Interviewer: A tryptophan on a helix of the target, the FAD assembly factor SdhE from Pseudomonadota, faces the heavy-chain loops of an antibody Fv.

The target sequence is: MSINRGRVRWQCRRALLELDLVFMRFLERHFDRLTDDQLADLDDLLRCDDYDLWAFVNGSKACEVDRWKEMVGLLRQR

The starting Fv is: VH: QVQLQESGPGLVKPSQTLSLTCSFSGFSISSSRFGAGWIRQPSGKGLEWLAHIYSMDDKEYNPSLKSRLTISKDTSKNQVSLKITSVTAADTAVYFCARMVQPTGYLDSWGQGTLVTVSS VL: DIQMTQSTSSLSASVGDRVTITCRASQSIRKNLNWYQQKPGKAVKLLIYWASKLQSGVPSRFSGSGSGTDYTLTISSLQQEDFATYFCQQDFSTSETFGQGTKLEIK

Modelled complex:
């Protein structure tokens, strides 16, 4: 069974403004090209709270969870 | 206080269209934080998910019922609606609406349900 | 569809007991597993989301665990108000499915 793309897209909207802007850019540039496996890893990552996610994205905290590293990399792109 | 209230016809004849409305209070369904869903429960049976609608107007339907379902949102009335076409006795159930909230995406608040009976 | 199986349909226990309710998915759902409580005439209540996270306002005696296909809901010290039917639900796929429910009866 394929992962629910609509739910994952919706969960990319965040309450922390700077993080939401990063996710809006990510939705525009990358989201539609993700494979189901990539979406499952993103779905897992999205369960983090906004401050942990922001720390991964702005580089103040290293992402040490291997399955998240690719998505964090894409979120860090301009 | 967050409240969800289902409204429906009570009784519907076979082959007709069942229309349901969920009214929200205590929050705005127009907010990007929220989505809504419909779930039903036939008497003495389990729960069956029907549809979701998200803040970006993306819609998801139960694949087994997709051809008969339409979910819509009226943000000016703070409401979400569900239509089920070509109903049969198998559609007799209590119908619930529920709210989804970011970042969890789970059904965190439910209405009390409204019974719909499909009978000739 | 991903089938969700609650092998026990009814369970009896006394106030103060530790109770465990199980749920099995027909394939891995990667912790996309939620637990709900249903009482007659009441709105359904979310207890646990993402397998193990406690919903705000839910007493800490409720906990969830599991991964892959096997998940559990635990009530560490059963209270009178915990008499209800408990459902698991997967939200991994578009075709979300619920377990058939486990009715918890207090002796």
């Amino acid at each position: 069974m394929s992962i629910n793309r609509g739910r994952v897209r919706w969960q990319c909207r965040r309450a922390l403004l700077e993080l939401d802007l990063v996710f809006m850019r990510f939705l525009e540039r990358h989201f539609d090209r993700l494979t189901d496996d990539q979406l499952a890893d993103l779905d897992d990552l999205l369960r983090c709270d906004d401050y942990d996610l922001w720390a991964f994205v702005n580089g103040s905290k290293a992402c040490e969870v291997d399955r998240w590293k690719e998505m964090v990399g894409l979120l860090r792109q301009r | 206080q967050v409240q969800l209230q289902e409204s429906g016809p009570g009784l519907v004849k076979p082959s007709q269209t069942l229309s349901l409305t969920c009214s929200f209070s205590g929050f705005s369904i127009s907010s990007s934080r929220f989505g809504a869903g419909w779930i039903r429960q036939p008497s003495g049976k389990g729960l069956e998910w029907l549809a979701h609608i998200y803040s970006m107007d993306d819609k998801e339907y139960n694949p087994s019922l997709k051809s008969r379902l339409t979910i819509s949102k009226d943000t000016s009335k703070n409401q979400v609606s569900l239509k089920i076409t070509s109903v049969t006795a198998a559609d007799t159930a209590v119908y619930f609406c529920a709210r989804m909230v970011q970042p969890t995406g789970y059904l965190d608040s439910w209405g009390q349900g409204t019974l719909v009976t499909v009978s000739s | 569809d991903i089938q969700m199986t609650q092998s026990t349909s009814s369970l009896s226990a006394s106030v103060g007991d530790r109770v465990t309710i199980t749920c099995r998915a027909s394939q891995s759902i990667r912790k996309n597993l939620n637990w709900y409580q249903q009482k007659p005439g009441k709105a359904v209540k979310l207890l646990i989301y993402w397998a193990s996270k406690l919903q705000s306002g839910v007493p800490s005696r409720f906990s969830g665990s599991g991964s892959g296909t096997d998940y559990t809901l635990t009530i560490s010290s059963l209270q009178q108000e915990d008499f209800a039917t408990y459902f698991c639900q997967q939200d991994f796929s578009t075709s979300e499915t619920f377990g058939q429910g486990t009715k918890l009866e207090i002796k």

How should we read the comparisons?

Designer: Every structure and binding effect here is computed rather than measured. Each trial is compared with the reference, the best design so far. Antibody residues carry VH or VL and are numbered sequentially along each chain. Unlabelled residues, like that tryptophan, Trp10, are the target's.

Interviewer: The first trial swaps VH Gln102 to Met and VH Thr104 to Ser, in CDR-H3. The glutamine lies against Trp10 and Arg13 and hydrogen-bonds to their backbone, while the threonine's backbone bonds to Gln11 and Arg47. What happens?

Designer: A large predicted loss, with no reliable pose. Methionine lacks the amide behind those glutamine bonds, which may matter, though neither swap is isolated.

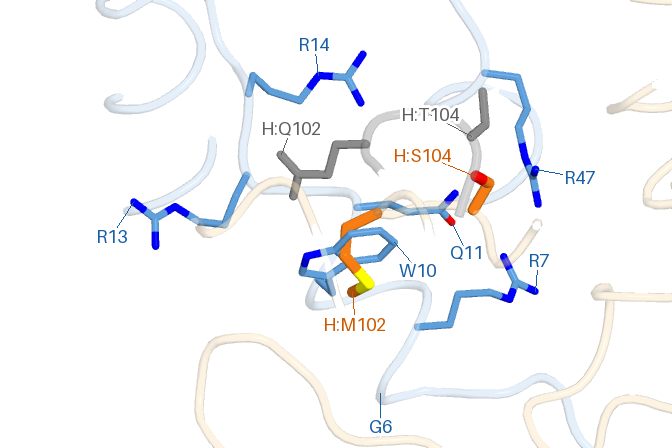
VH Gln102 to Met and VH Thr104 to Ser are overlaid on the earlier pose, with old side chains gray, new ones orange, and target residues including Trp10, Gln11 and Arg13 blue. Only one of the repeated predictions is pictured each time, with dashes for its possible hydrogen bonds; the description keeps to bonds found in a majority of the models.

Interviewer: What about VH Tyr54 to His with VH Thr104 to Asp? The CDR-H2 tyrosine hydrogen-bonds to Asn4 and covers Gly6, Arg7 and Trp10.

Designer: The pair is predicted to be strongly deleterious. The complex is too uncertain to read contacts from, but a smaller, more polar ring may cover that helix poorly.

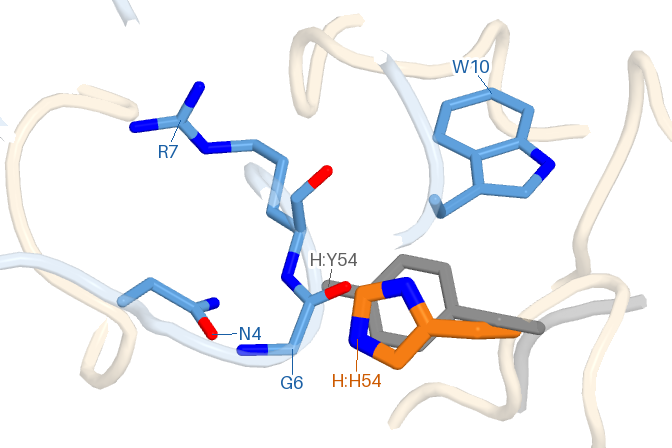
VH Tyr54 to His is overlaid on the earlier pose beside target Asn4, Gly6, Arg7 and Trp10.

Interviewer: Back at the two hydrogen-bonding CDR-H3 positions, how do VH Gln102 to Gly and VH Thr104 to Glu fare?

Designer: They underperform in silico. The glycine only grazes Trp10, and the glutamate hardly reaches Arg7, Gln11 or Arg47. VH Pro103 gains packing against Gln11, apparently too little to replace the lost hydrogen bonds.

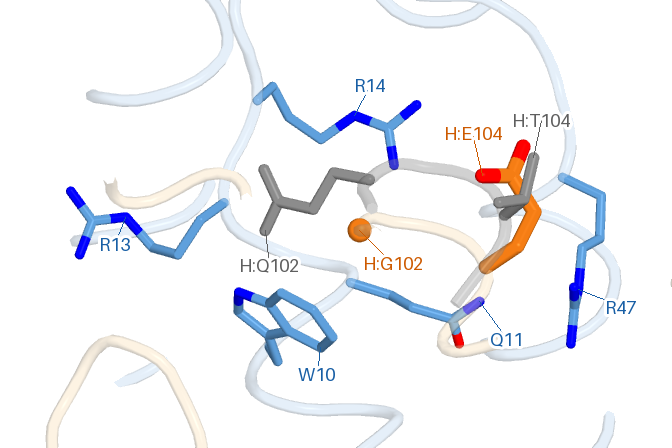
VH Gln102 to Gly and VH Thr104 to Glu appear with target Trp10, Gln11, Arg13 and Arg47.

Interviewer: Take VH Met56 to Tyr and VL Ser93 to His. The methionine rests on Arg13, the serine on Met1.

Designer: That is predicted to be neutral, so the start remains the reference. Both new residues keep the same partners. VL Phe92 adds contact with Ala40 and VL Thr94 bonds to the Ser2 backbone, without evident benefit.

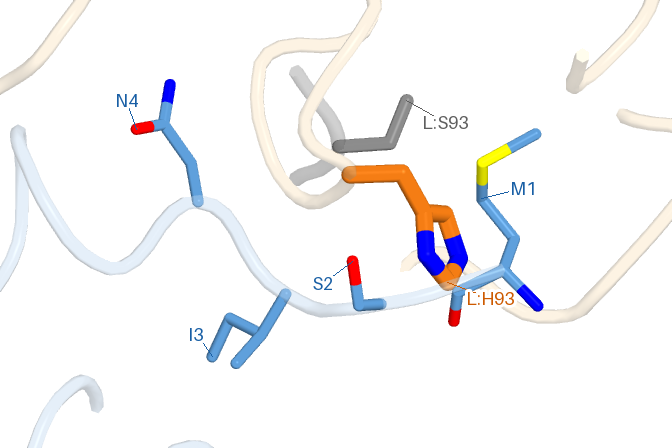
VL Ser93 to His is shown beside target Met1 through Asn4.

Interviewer: Now VH Gln102 to Tyr comes with VL Arg30 to Val. That CDR-L1 arginine touches Ala40 and forms a salt bridge with Asp41, but sits near the like-charged Arg67.

Designer: This is computed to be highly unfavorable, and no trustworthy pose emerges. Losing both the amide and the salt bridge could outweigh any relief of repulsion.

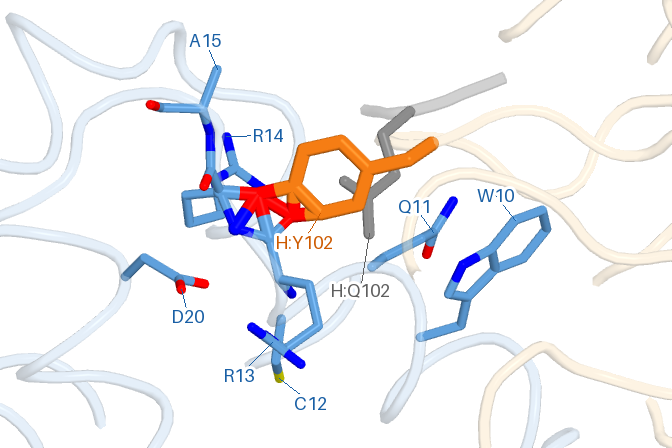
VH Gln102 to Tyr is shown with target Trp10 through Ala15 and Asp20.

Interviewer: And VH Arg33 to Leu with VH Gln102 to Val? This arginine, in CDR-H1, only brushes Trp10.

Designer: Another large predicted loss, with the binding geometry unresolved. Valine's short, nonpolar side chain cannot hydrogen-bond to the target backbone, although the leucine may share the blame.

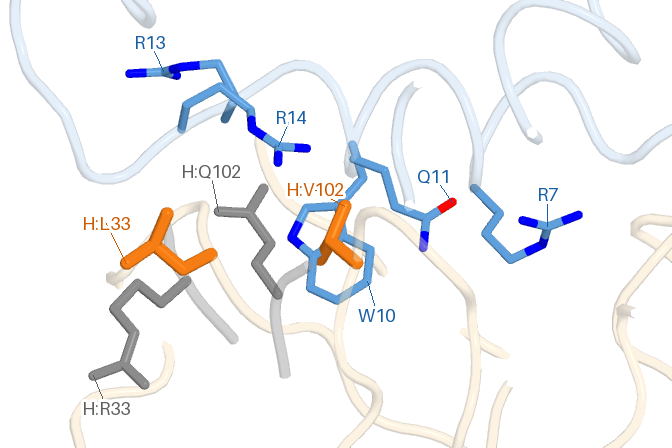
VH Gln102 to Val and VH Arg33 to Leu are overlaid on the earlier pose near target Trp10 and Arg13.

Interviewer: Next are VH Tyr54 to Gln, replacing the ring over the target helix, and VL Ser95 to Phe, where the serine scarcely meets Met1.

Designer: The variant underperforms badly in silico and cannot be placed with confidence. Glutamine offers hydrogen bonds but no aromatic face, so lost packing is plausible. The phenylalanine's part is unknown.

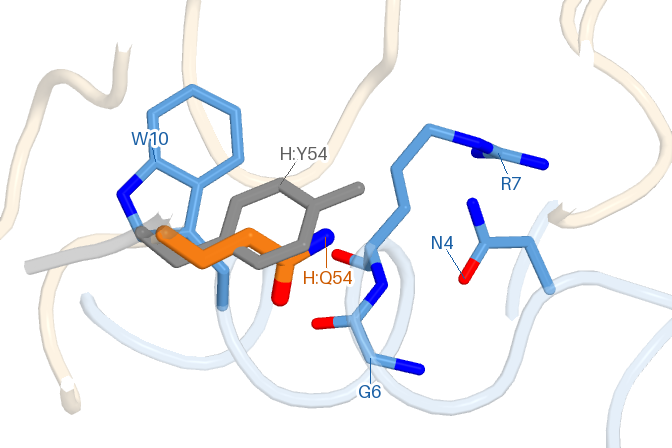
VH Tyr54 to Gln is overlaid on the earlier pose with target Asn4, Gly6, Arg7 and Trp10.

Interviewer: What of VH Ser32 to Ile and VL Asn32 to Tyr? The serine's backbone hydrogen-bonds to Trp10, and the asparagine bonds to Arg47.

Designer: Together they give a predicted gain and become the reference. The isoleucine keeps the backbone bond and adds packing against Arg13. The tyrosine lies against Ile3, Arg7 and Asp43, hydrogen-bonding to that aspartate. Elsewhere, VH Pro103 meets Arg47, VL Gln27 meets Met1 and VL Phe92 meets Ser2. The larger side chains probably fill open space, though their contributions cannot be separated.

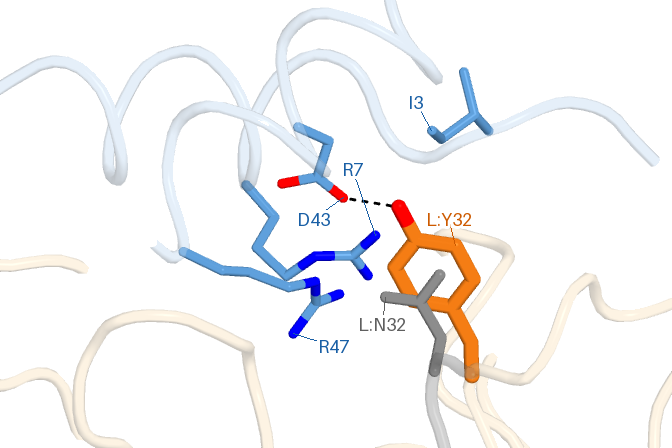
VL Asn32 to Tyr appears among target Ile3, Arg7, Asp43 and Arg47.

Interviewer: In this reference, VH Tyr54 still covers Gly6, Arg7 and Trp10, and VH Glu60 hydrogen-bonds to Asn4. What follows from VH Tyr54 to Asp and VH Glu60 to Arg?

Designer: They are predicted to be deleterious. The aspartate retains only Trp10, and the arginine just skims Asn4 and Gly6. New contacts, VH Met56 with Arg9 and VL Thr94 with Asn4, seem not to repay the lost ring and bond.

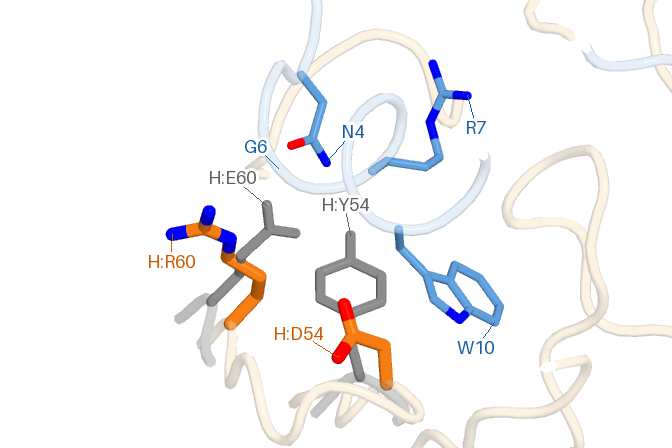
VH Tyr54 to Asp and VH Glu60 to Arg are shown with target Asn4, Gly6, Arg7 and Trp10.

Interviewer: Consider VL Trp50 to Leu and VL Ser93 to Lys. The CDR-L2 tryptophan leans on Arg47, and the serine on Met1.

Designer: The result is computed to be unfavorable. Lysine still touches Met1, but leucine finds no lasting partner, suggesting that Arg47 suits a broad aromatic face. VL Gln27 also loses Met1, and VL Arg30 loses a salt bridge to Asp37, while VH Asp58 gains one to Arg9. The cause may therefore be spread out.

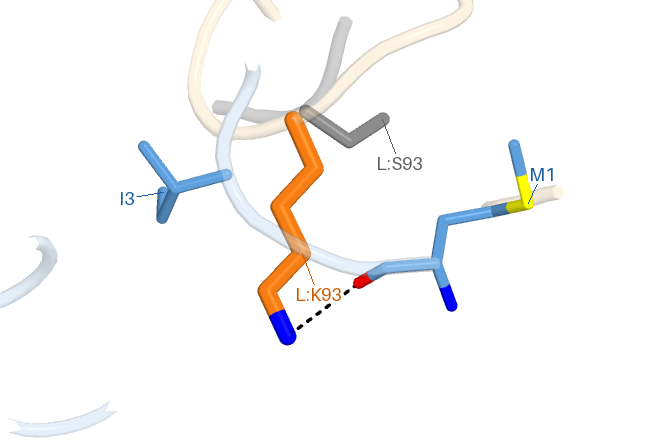
VL Ser93 to Lys appears by target Met1 and Ile3, with the old binder overlaid on the new pose.

Interviewer: How about VH Val101 to Thr and VH Thr104 to Lys? The valine grazes Trp10, and the threonine's backbone bonds to Gln11.

Designer: The pair is neutral in silico and is not kept. The new threonine stays marginal, and the lysine only brushes Gln11. That backbone bond looks dispensable here.

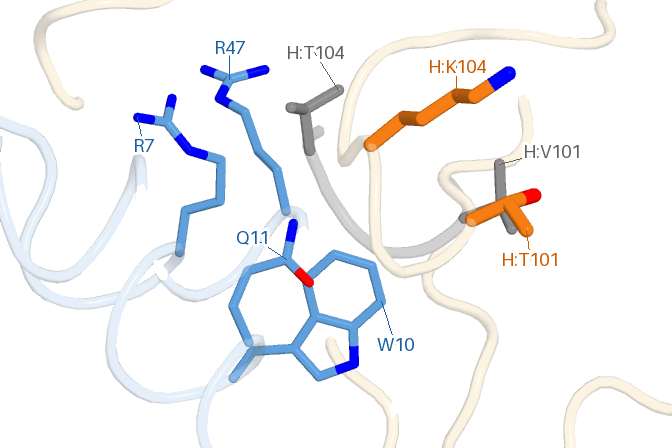
VH Thr104 to Lys and VH Val101 to Thr are shown with target Arg7, Trp10, Gln11 and Arg47.

Interviewer: Further along CDR-H3 come VH Gly105 to Pro and VH Tyr106 to Val. The glycine hardly reaches Arg7 and Gln11, and the tyrosine has no consistent target contact.

Designer: This is predicted to be beneficial, and both swaps join the reference. Proline nestles against Arg7, Trp10, Gln11 and Arg47, while valine makes no stable contact. The proline ring may fill a gap and stiffen the loop, but an indirect effect of valine remains possible.

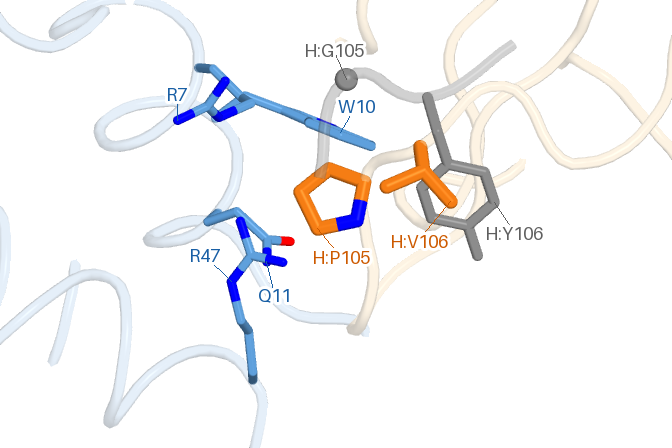
VH Gly105 to Pro and VH Tyr106 to Val appear with target Arg7, Trp10, Gln11 and Arg47.

Interviewer: Then VH Phe34 to Ser and VH Ser55 to Leu? The phenylalanine skims Trp10, and the serine hydrogen-bonds to it.

Designer: The variant outperforms the reference in silico and replaces it. VH Ser34 is still peripheral, while VH Leu55 presses against Trp10. Nonpolar packing may suit the indole better than the hydrogen bond does, though neither swap is tested alone.

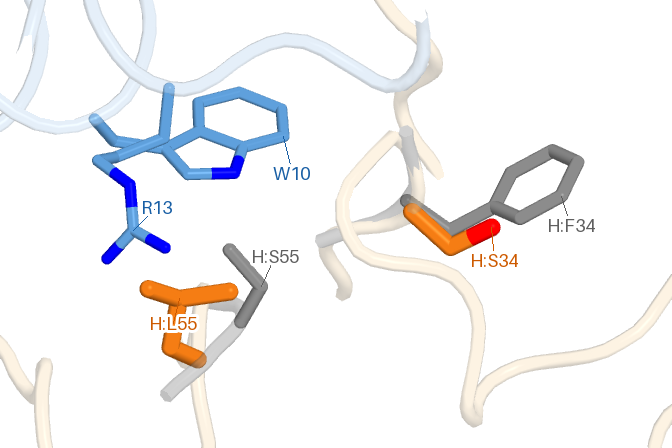
VH Ser55 to Leu and VH Phe34 to Ser are shown beside target Trp10 and Arg13.

Interviewer: VH Arg33 now rests on Ala15, and VL Glu96 has no regular target partner. What do VH Arg33 to Gly and VL Glu96 to Asp do?

Designer: They bring a large predicted loss. The backbones of VH Gly33 and VH Ser34 bond to Trp10, and the aspartate grazes Arg7. However, VH Ile32 loses its Trp10 bond and Ala15 contact, and VH Leu55 leaves Trp10. Flexible glycine may let CDR-H1 rearrange at its neighbors' expense.

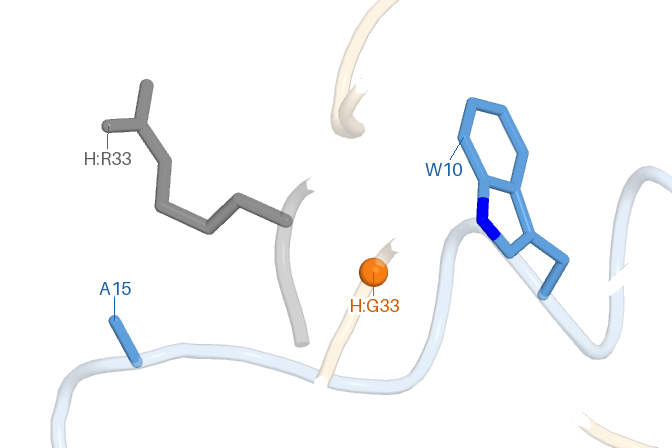
VH Arg33 to Gly appears with target Trp10 and Ala15.

Interviewer: Suppose VH Arg33 to Ile accompanies VH Gln102 to Asp. The glutamine still touches Trp10 and bonds to the backbone there and at Arg13.

Designer: That is computed to be very unfavorable, leaving no dependable pose. Aspartate is polar, but it is shorter and lacks the amide's hydrogen-bond donor, a possible cause alongside removal of the arginine.

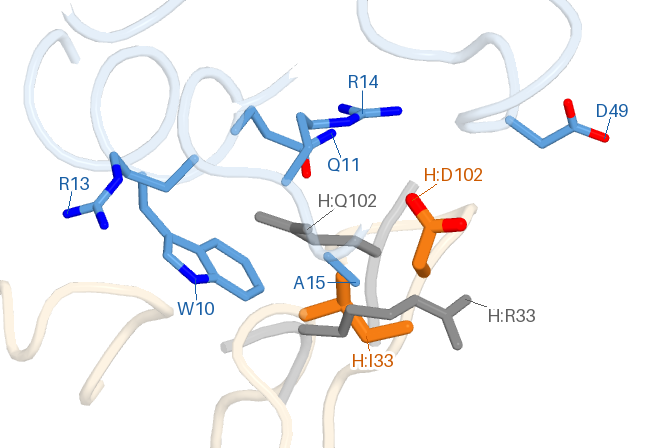
VH Gln102 to Asp and VH Arg33 to Ile are overlaid on the earlier pose near target Trp10, Arg13 and Ala15.

Interviewer: What about VH Ile32 to Phe and VH Pro105 to Tyr? The isoleucine touches Arg13 and Ala15, with its backbone bonded to Trp10. The proline contacts Arg7, Trp10 and Gln11.

Designer: The pair is predicted to be strongly deleterious. Phenylalanine keeps only Arg13, and tyrosine keeps Trp10 and Gln11 but not Arg7. Despite some new VL contacts, VH Leu55 loses Trp10, VL Tyr32 loses Ile3, and the VL Arg30 salt bridge breaks. The rings are perhaps too bulky for these spaces.

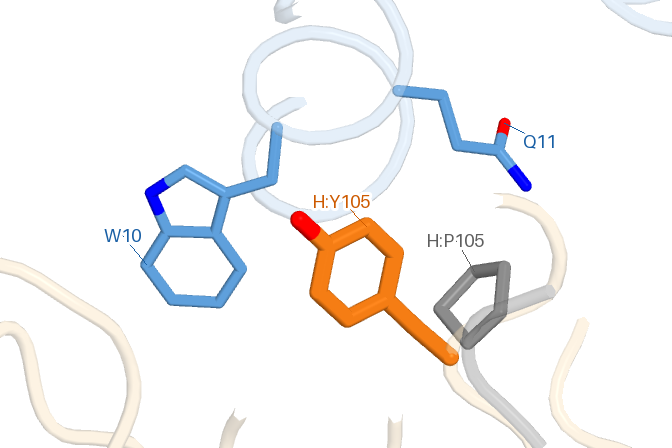
VH Pro105 to Tyr appears by target Trp10 and Gln11, with the old binder overlaid on the new pose.

Interviewer: Which design is best overall?

Designer: The one carrying VH Ser32 to Ile, VH Phe34 to Ser, VH Ser55 to Leu, VH Gly105 to Pro, VH Tyr106 to Val and VL Asn32 to Tyr. It far outperforms the start in silico, with a confidently predicted interface.

Its sequence is: VH: QVQLQESGPGLVKPSQTLSLTCSFSGFSISSIRSGAGWIRQPSGKGLEWLAHIYLMDDKEYNPSLKSRLTISKDTSKNQVSLKITSVTAADTAVYFCARMVQPTPVLDSWGQGTLVTVSS VL: DIQMTQSTSSLSASVGDRVTITCRASQSIRKYLNWYQQKPGKAVKLLIYWASKLQSGVPSRFSGSGSGTDYTLTISSLQQEDFATYFCQQDFSTSETFGQGTKLEIK

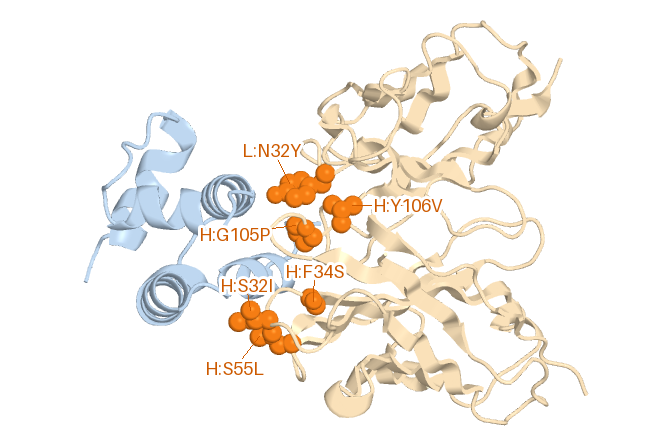
The whole final complex shows the target in pale blue and the binder in pale orange, with side chains that differ from the start as orange spheres.

Interviewer: So what does this target want from a binder?

Designer: The predictions favor surrounding Trp10 with an aromatic ring at VH Tyr54, nonpolar side chains at VH Leu55 and VH Met100, and a compact ring at VH Pro105. They favor the VH Gln102 amide for bonding to the target backbone, with aliphatic VH Ile32 and long VH Arg33 against the adjoining loop. On VL, they favor aromatics: VL Tyr32 by Arg7 and Asp43, and VL Trp50 on Arg47. VL Phe92 covers the target's N-terminal segment, though it, like VH Met100, is never varied.

Since the swaps all come in pairs, advice on single positions is inference. Still, the predictions argue against replacing VH Gln102, VH Tyr54 or VH Arg33, shrinking VL Trp50, or putting large aromatic rings at VH positions 32 and 105 together.